# Minibinder variants against a DUF72 domain-containing protein

The target was a DUF72 domain-containing protein.

Target sequence: MDVRIGISGWTYKPWRGSFYPPGLPQRSELGYVAERMNSVEINGSFYSLQRRSSFETWAASVPADFIFAVKGGRFITHMKKLNDIAVPLANFYASGVLALGPRLGPFLWQLPPTLGFDAARMTAFFDQLPRTAGEAAAVAAGHDARVPEDHALTSTAHPDQRLRHTVEVRHETFRDPAFYALLRRHDVGLVIADNPGKWPIIEELTTDFTYVRLHGHEELYASGYSDESLDAWAEKVRGWLAQGQDVYVYCDNDIKVRAPYDAMGLLARVQGERAATT

Starting binder sequence: SFGLADEPLLTDEEKEIVVEENKKIMKELEIYVKKNAEPEETEEDIKDKLTFLYYFTAEYLINKIEFERTGDKDFLIDIIEIIEQIEEFFEQ

Co-folded model of the target and the binder:
Amino acid sequence: MDVRIGISGWTYKPWRGSFYPPGLPQRSELGYVAERMNSVEINGSFYSLQRRSSFETWAASVPADFIFAVKGGRFITHMKKLNDIAVPLANFYASGVLALGPRLGPFLWQLPPTLGFDAARMTAFFDQLPRTAGEAAAVAAGHDARVPEDHALTSTAHPDQRLRHTVEVRHETFRDPAFYALLRRHDVGLVIADNPGKWPIIEELTTDFTYVRLHGHEELYASGYSDESLDAWAEKVRGWLAQGQDVYVYCDNDIKVRAPYDAMGLLARVQGERAATT
Amino acid sequence: SFGLADEPLLTDEEKEIVVEENKKIMKELEIYVKKNAEPEETEEDIKDKLTFLYYFTAEYLINKIEFERTGDKDFLIDIIEIIEQIEEFFEQ
Repeated sequence: MDVRIGISGWTYKPWRGSFYPPGLPQRSELGYVAERMNSVEINGSFYSLQRRSSFETWAASVPADFIFAVKGGRFITHMKKLNDIAVPLANFYASGVLALGPRLGPFLWQLPPTLGFDAARMTAFFDQLPRTAGEAAAVAAGHDARVPEDHALTSTAHPDQRLRHTVEVRHETFRDPAFYALLRRHDVGLVIADNPGKWPIIEELTTDFTYVRLHGHEELYASGYSDESLDAWAEKVRGWLAQGQDVYVYCDNDIKVRAPYDAMGLLARVQGERAATT
Repeated sequence: SFGLADEPLLTDEEKEIVVEENKKIMKELEIYVKKNAEPEETEEDIKDKLTFLYYFTAEYLINKIEFERTGDKDFLIDIIEIIEQIEEFFEQ
């Protein structure tokens, strides 16, 4: 079973001169992260289509065994609210995500808090998601001029590479066995999102991987995780690994420069225990 | 219904208000963004940032009008999330 623990995003001004040493160039920040943890969740992709050259640079900046989770575009989830998204999905995949190659990990689809569970809408969404890199290349071929042809990436060297998808929900109507059954039928994950009670926390396993986002337990996006909390999360991660799950964990408590330290602390706990028992 | 297609659409007058107010907001945001640009940000990076802000502020204005018209708190919740996402965007 595989375990990937890291941070959501890496280009944060408050980290310069604290987590990042003074004088570290911004272009070197991802490599610095990759020396200390084995995964990141790309979150710039939520705000705008990224350039193909950015994905190429990111892949070149990390070891071969490093994994990038990719956050889906807010245009798809928040503006369109999953309606009429064939071309938006094509543009997203054509923008360059396939350049990550074997380092490409799960796609995170975060839904807005006002979007409640509707089985037909969720089914229509899941039916459009590519399940292999080859399918993603075929989806990408439908892009429009927002991704100019000379910047588009609509092919892959790894057409059989499995693509994983997980959904982060923020509306209480998703706490519904019908939704969990739908996720299982479509082989889509359900994000376990730790937060101080603002959003639903739903611990349902719906696929062969577990995806966790740590938003800060006491103060959203800000509070660090105590040693006791990190011990408890490490135990949960070990439990999911023992159930045959691959596990992805991303710390998103970035405001007070806690995310990278909590990610490293959690990774050390999980890796130390596995090494001792192997 | 949870889809936007099931809700009353903005009138043509309301759409025009959104466009005109957004132009005013974007004039101020363009000044702010250019003055606060990081040394490594290109003209293309700045254009992308302004395109993002244009859509966010239009979405904000739409939700503001809908909340004022209906009192439906879902529009207020969407406004709060838009503001949080703008804040997150500027922290990067």

Nothing was measured at the bench: all structures and effects on binding are a model's predictions.

## The loop at the target's K13

The substitution E38Y, in the binder loop before helix 2, had a strongly negative predicted effect. In the starting design, E38 packed against the target's K13 and formed a salt bridge with it. Tyrosine is bulkier and has no negative charge to offer a lysine, so losing that pairing is a plausible cause. The variant could not be placed reliably on the target, and the starting design remained the parent.

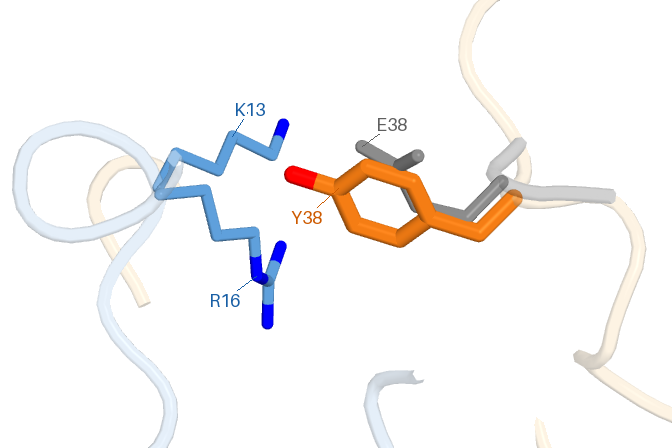
E38Y laid onto the parent's pose near the target's K13 and R16, with the old side chain in gray, the new one in orange and target residues in blue. The close-ups each come from a single predicted structure, whose polar contacts are dashed; the text counts only contacts that most of the models share.

## Helices 2 and 3 around the target's R74 and H78

One variant combined F2M in the N-terminal loop with E81Y and E91Q in helix 3, and its predicted effect was negative. In the parent, F2 had no lasting contact, and E91 only grazed the target's T11, Y12 and K13. E81 was more engaged: it hydrogen-bonded to the target's H78, packed against P113 and formed a salt bridge with R170. A large aromatic ring may fit that site poorly, but with no dependable pose and the substitutions made together, none could be singled out. The parent was kept.

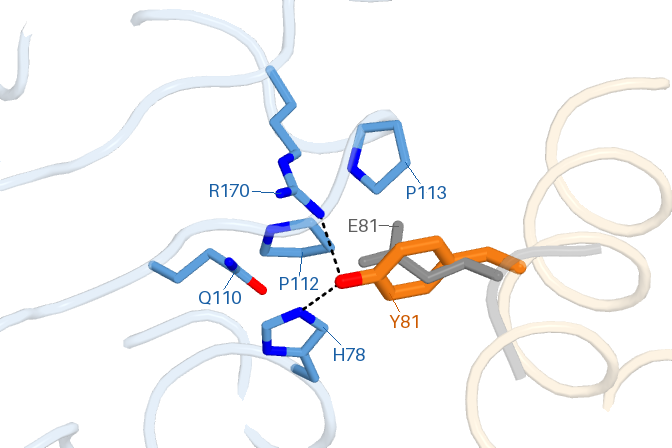
E81Y with the target's H78, P112, P113 and R170.

Tyrosines went into the N-terminal loop, helix 2 and helix 3 together, as F2Y, E59Y and E91Y. The predicted effect was strongly negative. Of the replaced residues, only E59 had been firmly engaged, pairing with the target's R74 and resting against M79. Loss of that salt bridge is a reasonable suspect, although the variant did not isolate it and gave no trustworthy pose. None of these substitutions was carried forward.

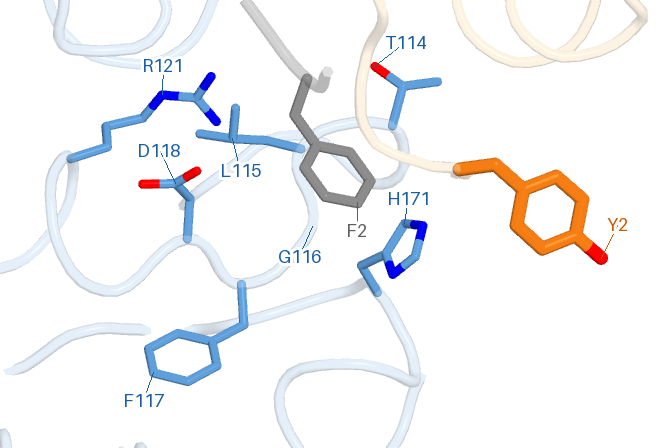
F2Y laid onto the parent's pose, with target residues including T114, F117, D118 and R121.

For Q85D, in helix 3, the predicted effect was positive. Q85 had packed against the target's F46 and hydrogen-bonded to R74. Aspartate kept the F46 contact and met R74 in a salt bridge. A carboxylate complements arginine's positive charge in a way that a neutral amide cannot, which probably explains the gain. This variant became the parent.

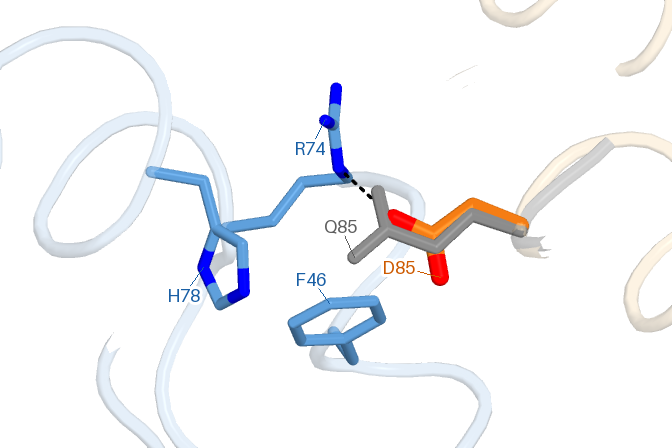
Q85D with the target's F46, R74 and H78.

## The chain ends and the contacts near the target's K81

G3D, in the N-terminal loop, was neutral in its predicted effect. Glycine had brushed the target's D118 and R121, whereas aspartate brushed R146 without forming a salt bridge. Nearby, the binder's F2 settled against the target's M79, and its D6 against K80. The loop apparently rearranged without net benefit, and the substitution was not kept.

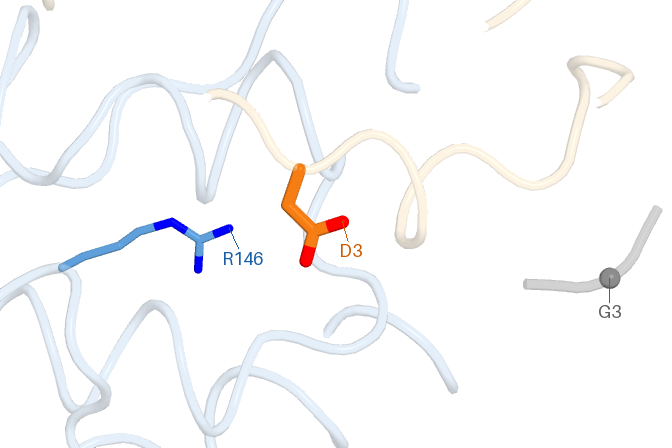
G3D near the target's R146, with the parent laid onto the variant's pose.

Near the end of helix 3, E91N left the prediction essentially unchanged. In this parent, E91 lay close to the target's D254, another negative charge. Asparagine removed that pairing but made only glancing contact with the target's T11, Y12 and K13. Relieving the repulsion seemed insufficient by itself, and the parent retained E91.

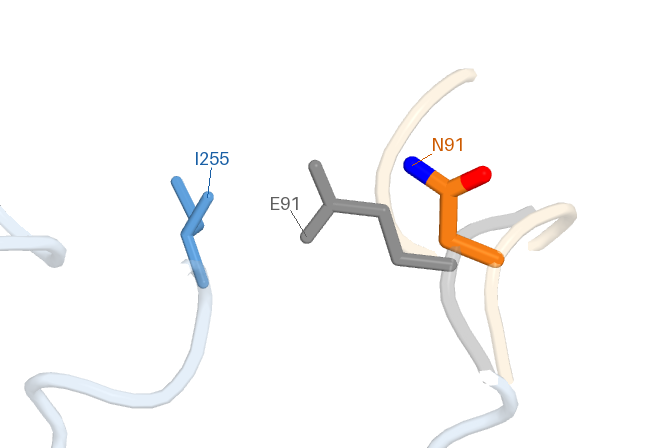
E91N beside the target's I255.

The predicted effect of D78L, earlier in helix 3, was negative. D78 had formed a salt bridge with the target's K81, and it both hydrogen-bonded to and packed against T114. A leucine side chain can pack but can make neither polar interaction, which suggests that this site needs more than a hydrophobic surface. No reliable pose emerged, and D78 stayed.

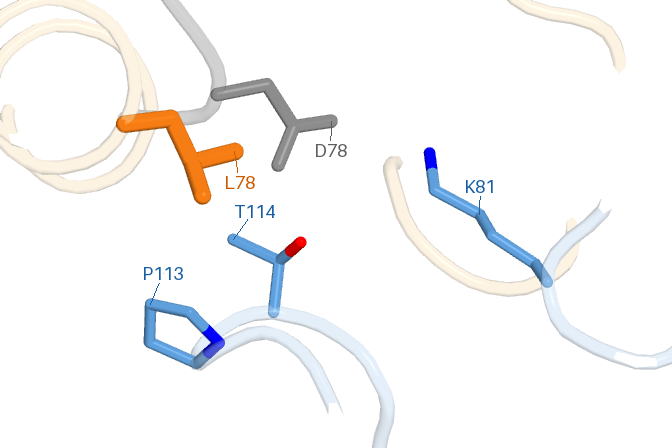
D78L with the target's K81, P113 and T114.

Back in the N-terminal loop, A5I had no appreciable predicted effect. Neither alanine nor isoleucine held a persistent contact with the target, although the neighbouring binder residue L4 came to rest against the target's M79. The added hydrophobic bulk at position 5 appeared to find no partner, and the parent was unchanged.

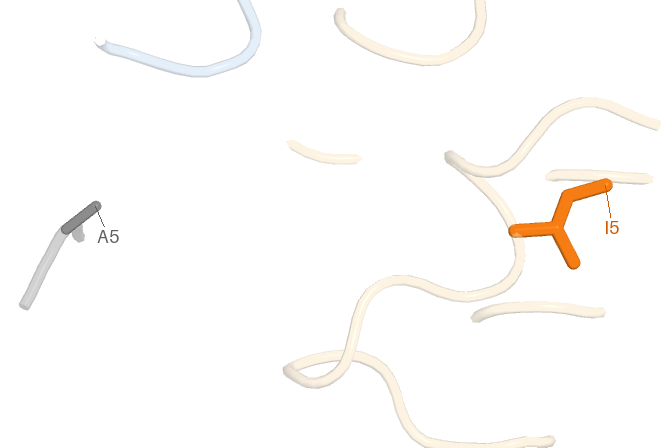
A5I, with the parent laid onto the variant's pose and no target residue near enough to draw.

At the same position, A5V also came out neutral in the prediction. Valine, like the alanine it replaced, found no stable contact. Taken with the isoleucine result, this suggested that a larger, branched side chain here was not enough to anchor the loop. Alanine was retained.

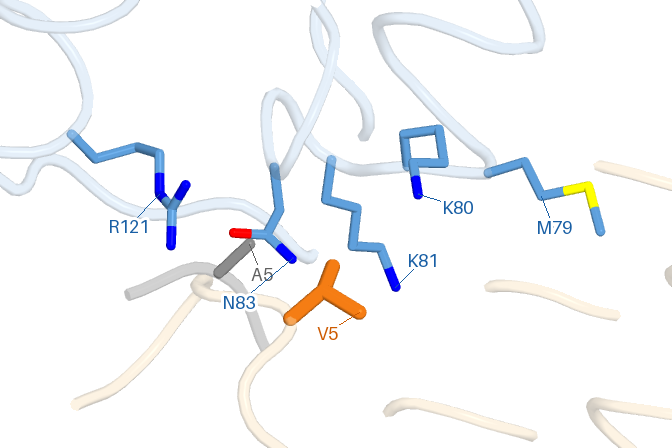
A5V with the target's M79, K80, K81, N83 and R121.

Another variant joined D6Y in the N-terminal loop to E81D and E91M in helix 3, with a strongly positive predicted effect. D6 had only skimmed the target's K81 and R121, whereas Y6 packed against K81, whose long aliphatic stem can support an aromatic ring. More of the loop engaged as well: the binder's G3 made a backbone hydrogen bond to the target's K80, L4 packed against M79, and A5 formed a backbone-to-backbone hydrogen bond with M79.

At the other end of the chain, M91 replaced the glutamate that had sat near the target's D254. It packed against the target's Y12, P14 and I255, and its backbone hydrogen-bonded to that of K13. A flexible, nonpolar side chain suits such a patch, and since removing the charge with asparagine had been neutral, any contribution from M91 probably came from these new contacts.

The shorter D81 still packed against the target's P113 but gave up the salt bridge with R170, and the binder's E88 lost its hydrogen bond to the target's Y47. Better anchoring at both chain ends may have outweighed those losses, though no single substitution could be credited. All three passed into the new parent.

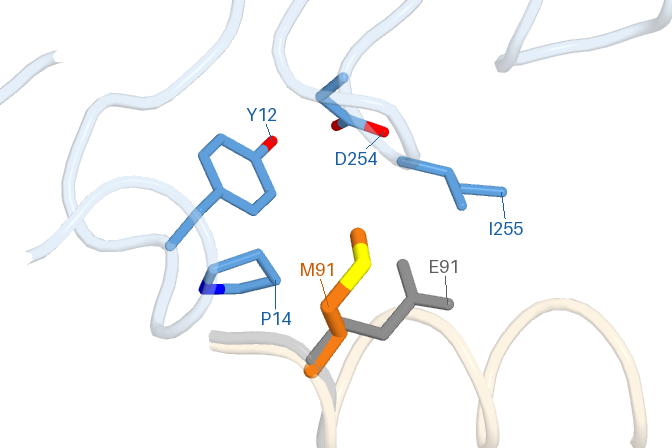
E91M with the target's Y12, P14, D254 and I255.

## Acidic positions along helices 2 and 3

Reversing a charge in helix 2 with E59R gave a strongly negative predicted effect. E59 had formed a salt bridge with the target's R74 and packed against M79, while the variant had no dependable placement. In the parent's pose, arginine would bring a positive charge up to R74. Both variants that replaced E59 fared much worse than their parents, which supports the inference that this position needs an acid. E59 was kept.

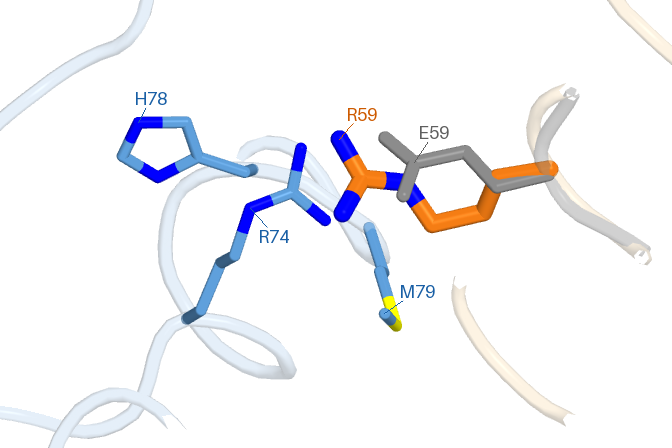
E59R laid onto the parent's pose, with the target's R74, H78 and M79.

Lengthening an acid in helix 3 with D78E made little difference to the prediction. Glutamate reproduced the salt bridge with the target's K81, along with the hydrogen bond and packing at T114. Set beside the leucine result, this suggested that the carboxylate mattered more than the exact length of the side chain. The parent kept D78.

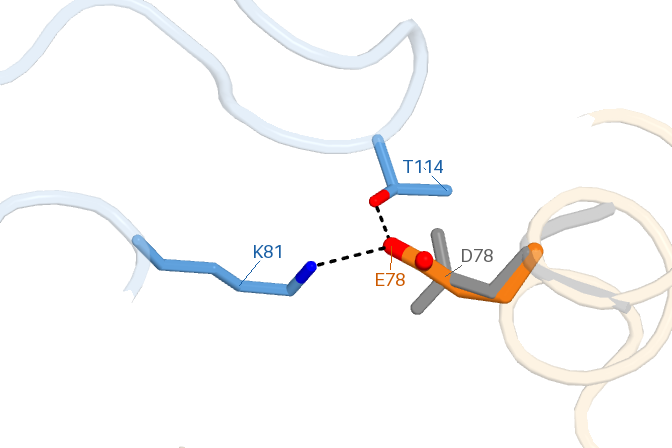
D78E with the target's K81 and T114.

With E66L, in helix 2, the predicted effect was positive. Neither glutamate nor leucine had a lasting contact with the target, so direct contacts do not explain the result. Elsewhere, the binder's L4 gained packing against the target's F75, and its F90 gained a backbone hydrogen bond to K13. Leucine favors helices and might have steadied the binder's own fold, but that is conjecture. This variant became the parent.

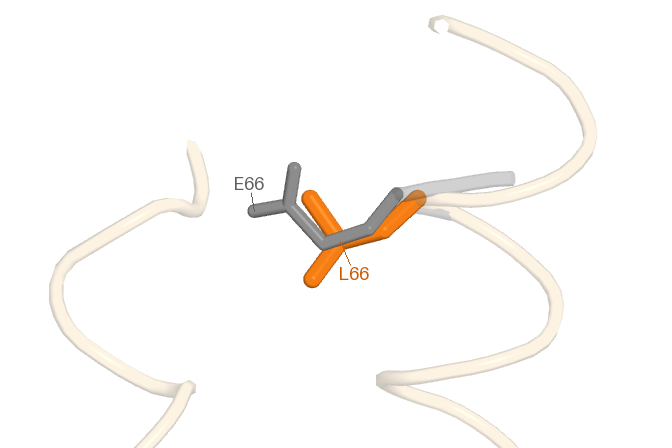
E66L, with no target residue near enough to draw.

The charge reversal E84R, in helix 3, had a neutral predicted effect. E84 had formed a salt bridge with the target's K198, and arginine instead put a like charge near that lysine. Meanwhile, the target's Y47 gained a backbone hydrogen bond with the binder's D85 and packing with its E88. These contacts may have offset the loss, or the salt bridge may have contributed little. The substitution was not carried forward.

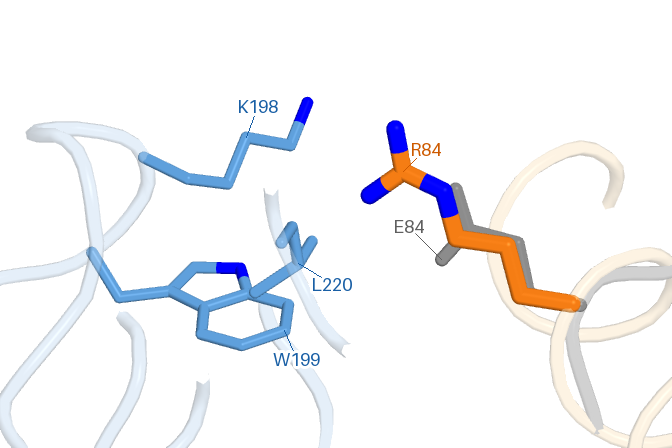
E84R with the target's K198, W199 and L220.

## The whole interface

The best design carried D6Y, E66L, E81D, Q85D and E91M. Relative to the starting design, their combined predicted effect was strongly positive, and the interface was modelled with confidence.

Final binder sequence: SFGLAYEPLLTDEEKEIVVEENKKIMKELEIYVKKNAEPEETEEDIKDKLTFLYYFTAEYLINKILFERTGDKDFLIDIIDIIEDIEEFFMQ

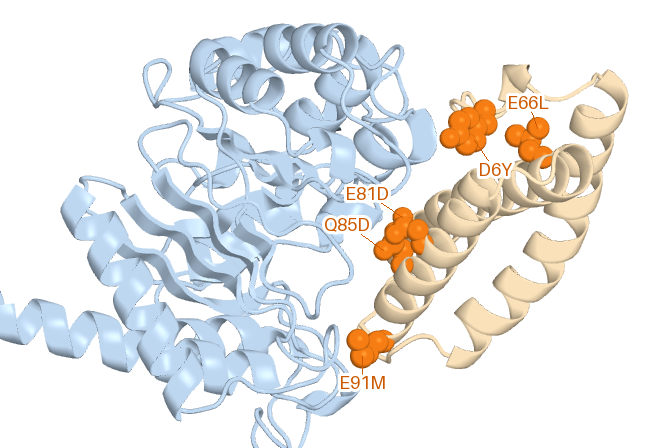
The final complex, with the target in pale blue, the binder in pale orange and the side chains that differ from the start as orange spheres.

The predictions favored a binder that meets this target's basic residues with acids. The best support was for E59 and D85 at the target's R74, and for either aspartate or glutamate at position 78 beside K81 and T114, together with E38 at K13. The binder's D45 and D48 also paired with the target's R51 but were never varied. Salt bridges to the target's R170 and K198 appeared more dispensable.

Around these charges, the favored design supplied nonpolar packing. The binder's F52 and F89 lay against the target's Y47, its Y55 and F56 against M79, and its I77 against P113 and T114, although none of these was varied. An aromatic residue at binder position 6, a short acid at 81 and methionine at 91 were favored as a set, with both chain ends making backbone hydrogen bonds to the target. Leucine at position 66 seemed to help indirectly.

The predictions argued against replacing the acids at binder positions 38, 59 and 78 with uncharged bulk, against a positive charge facing the target's R74 and, less certainly, against a large ring at binder position 81.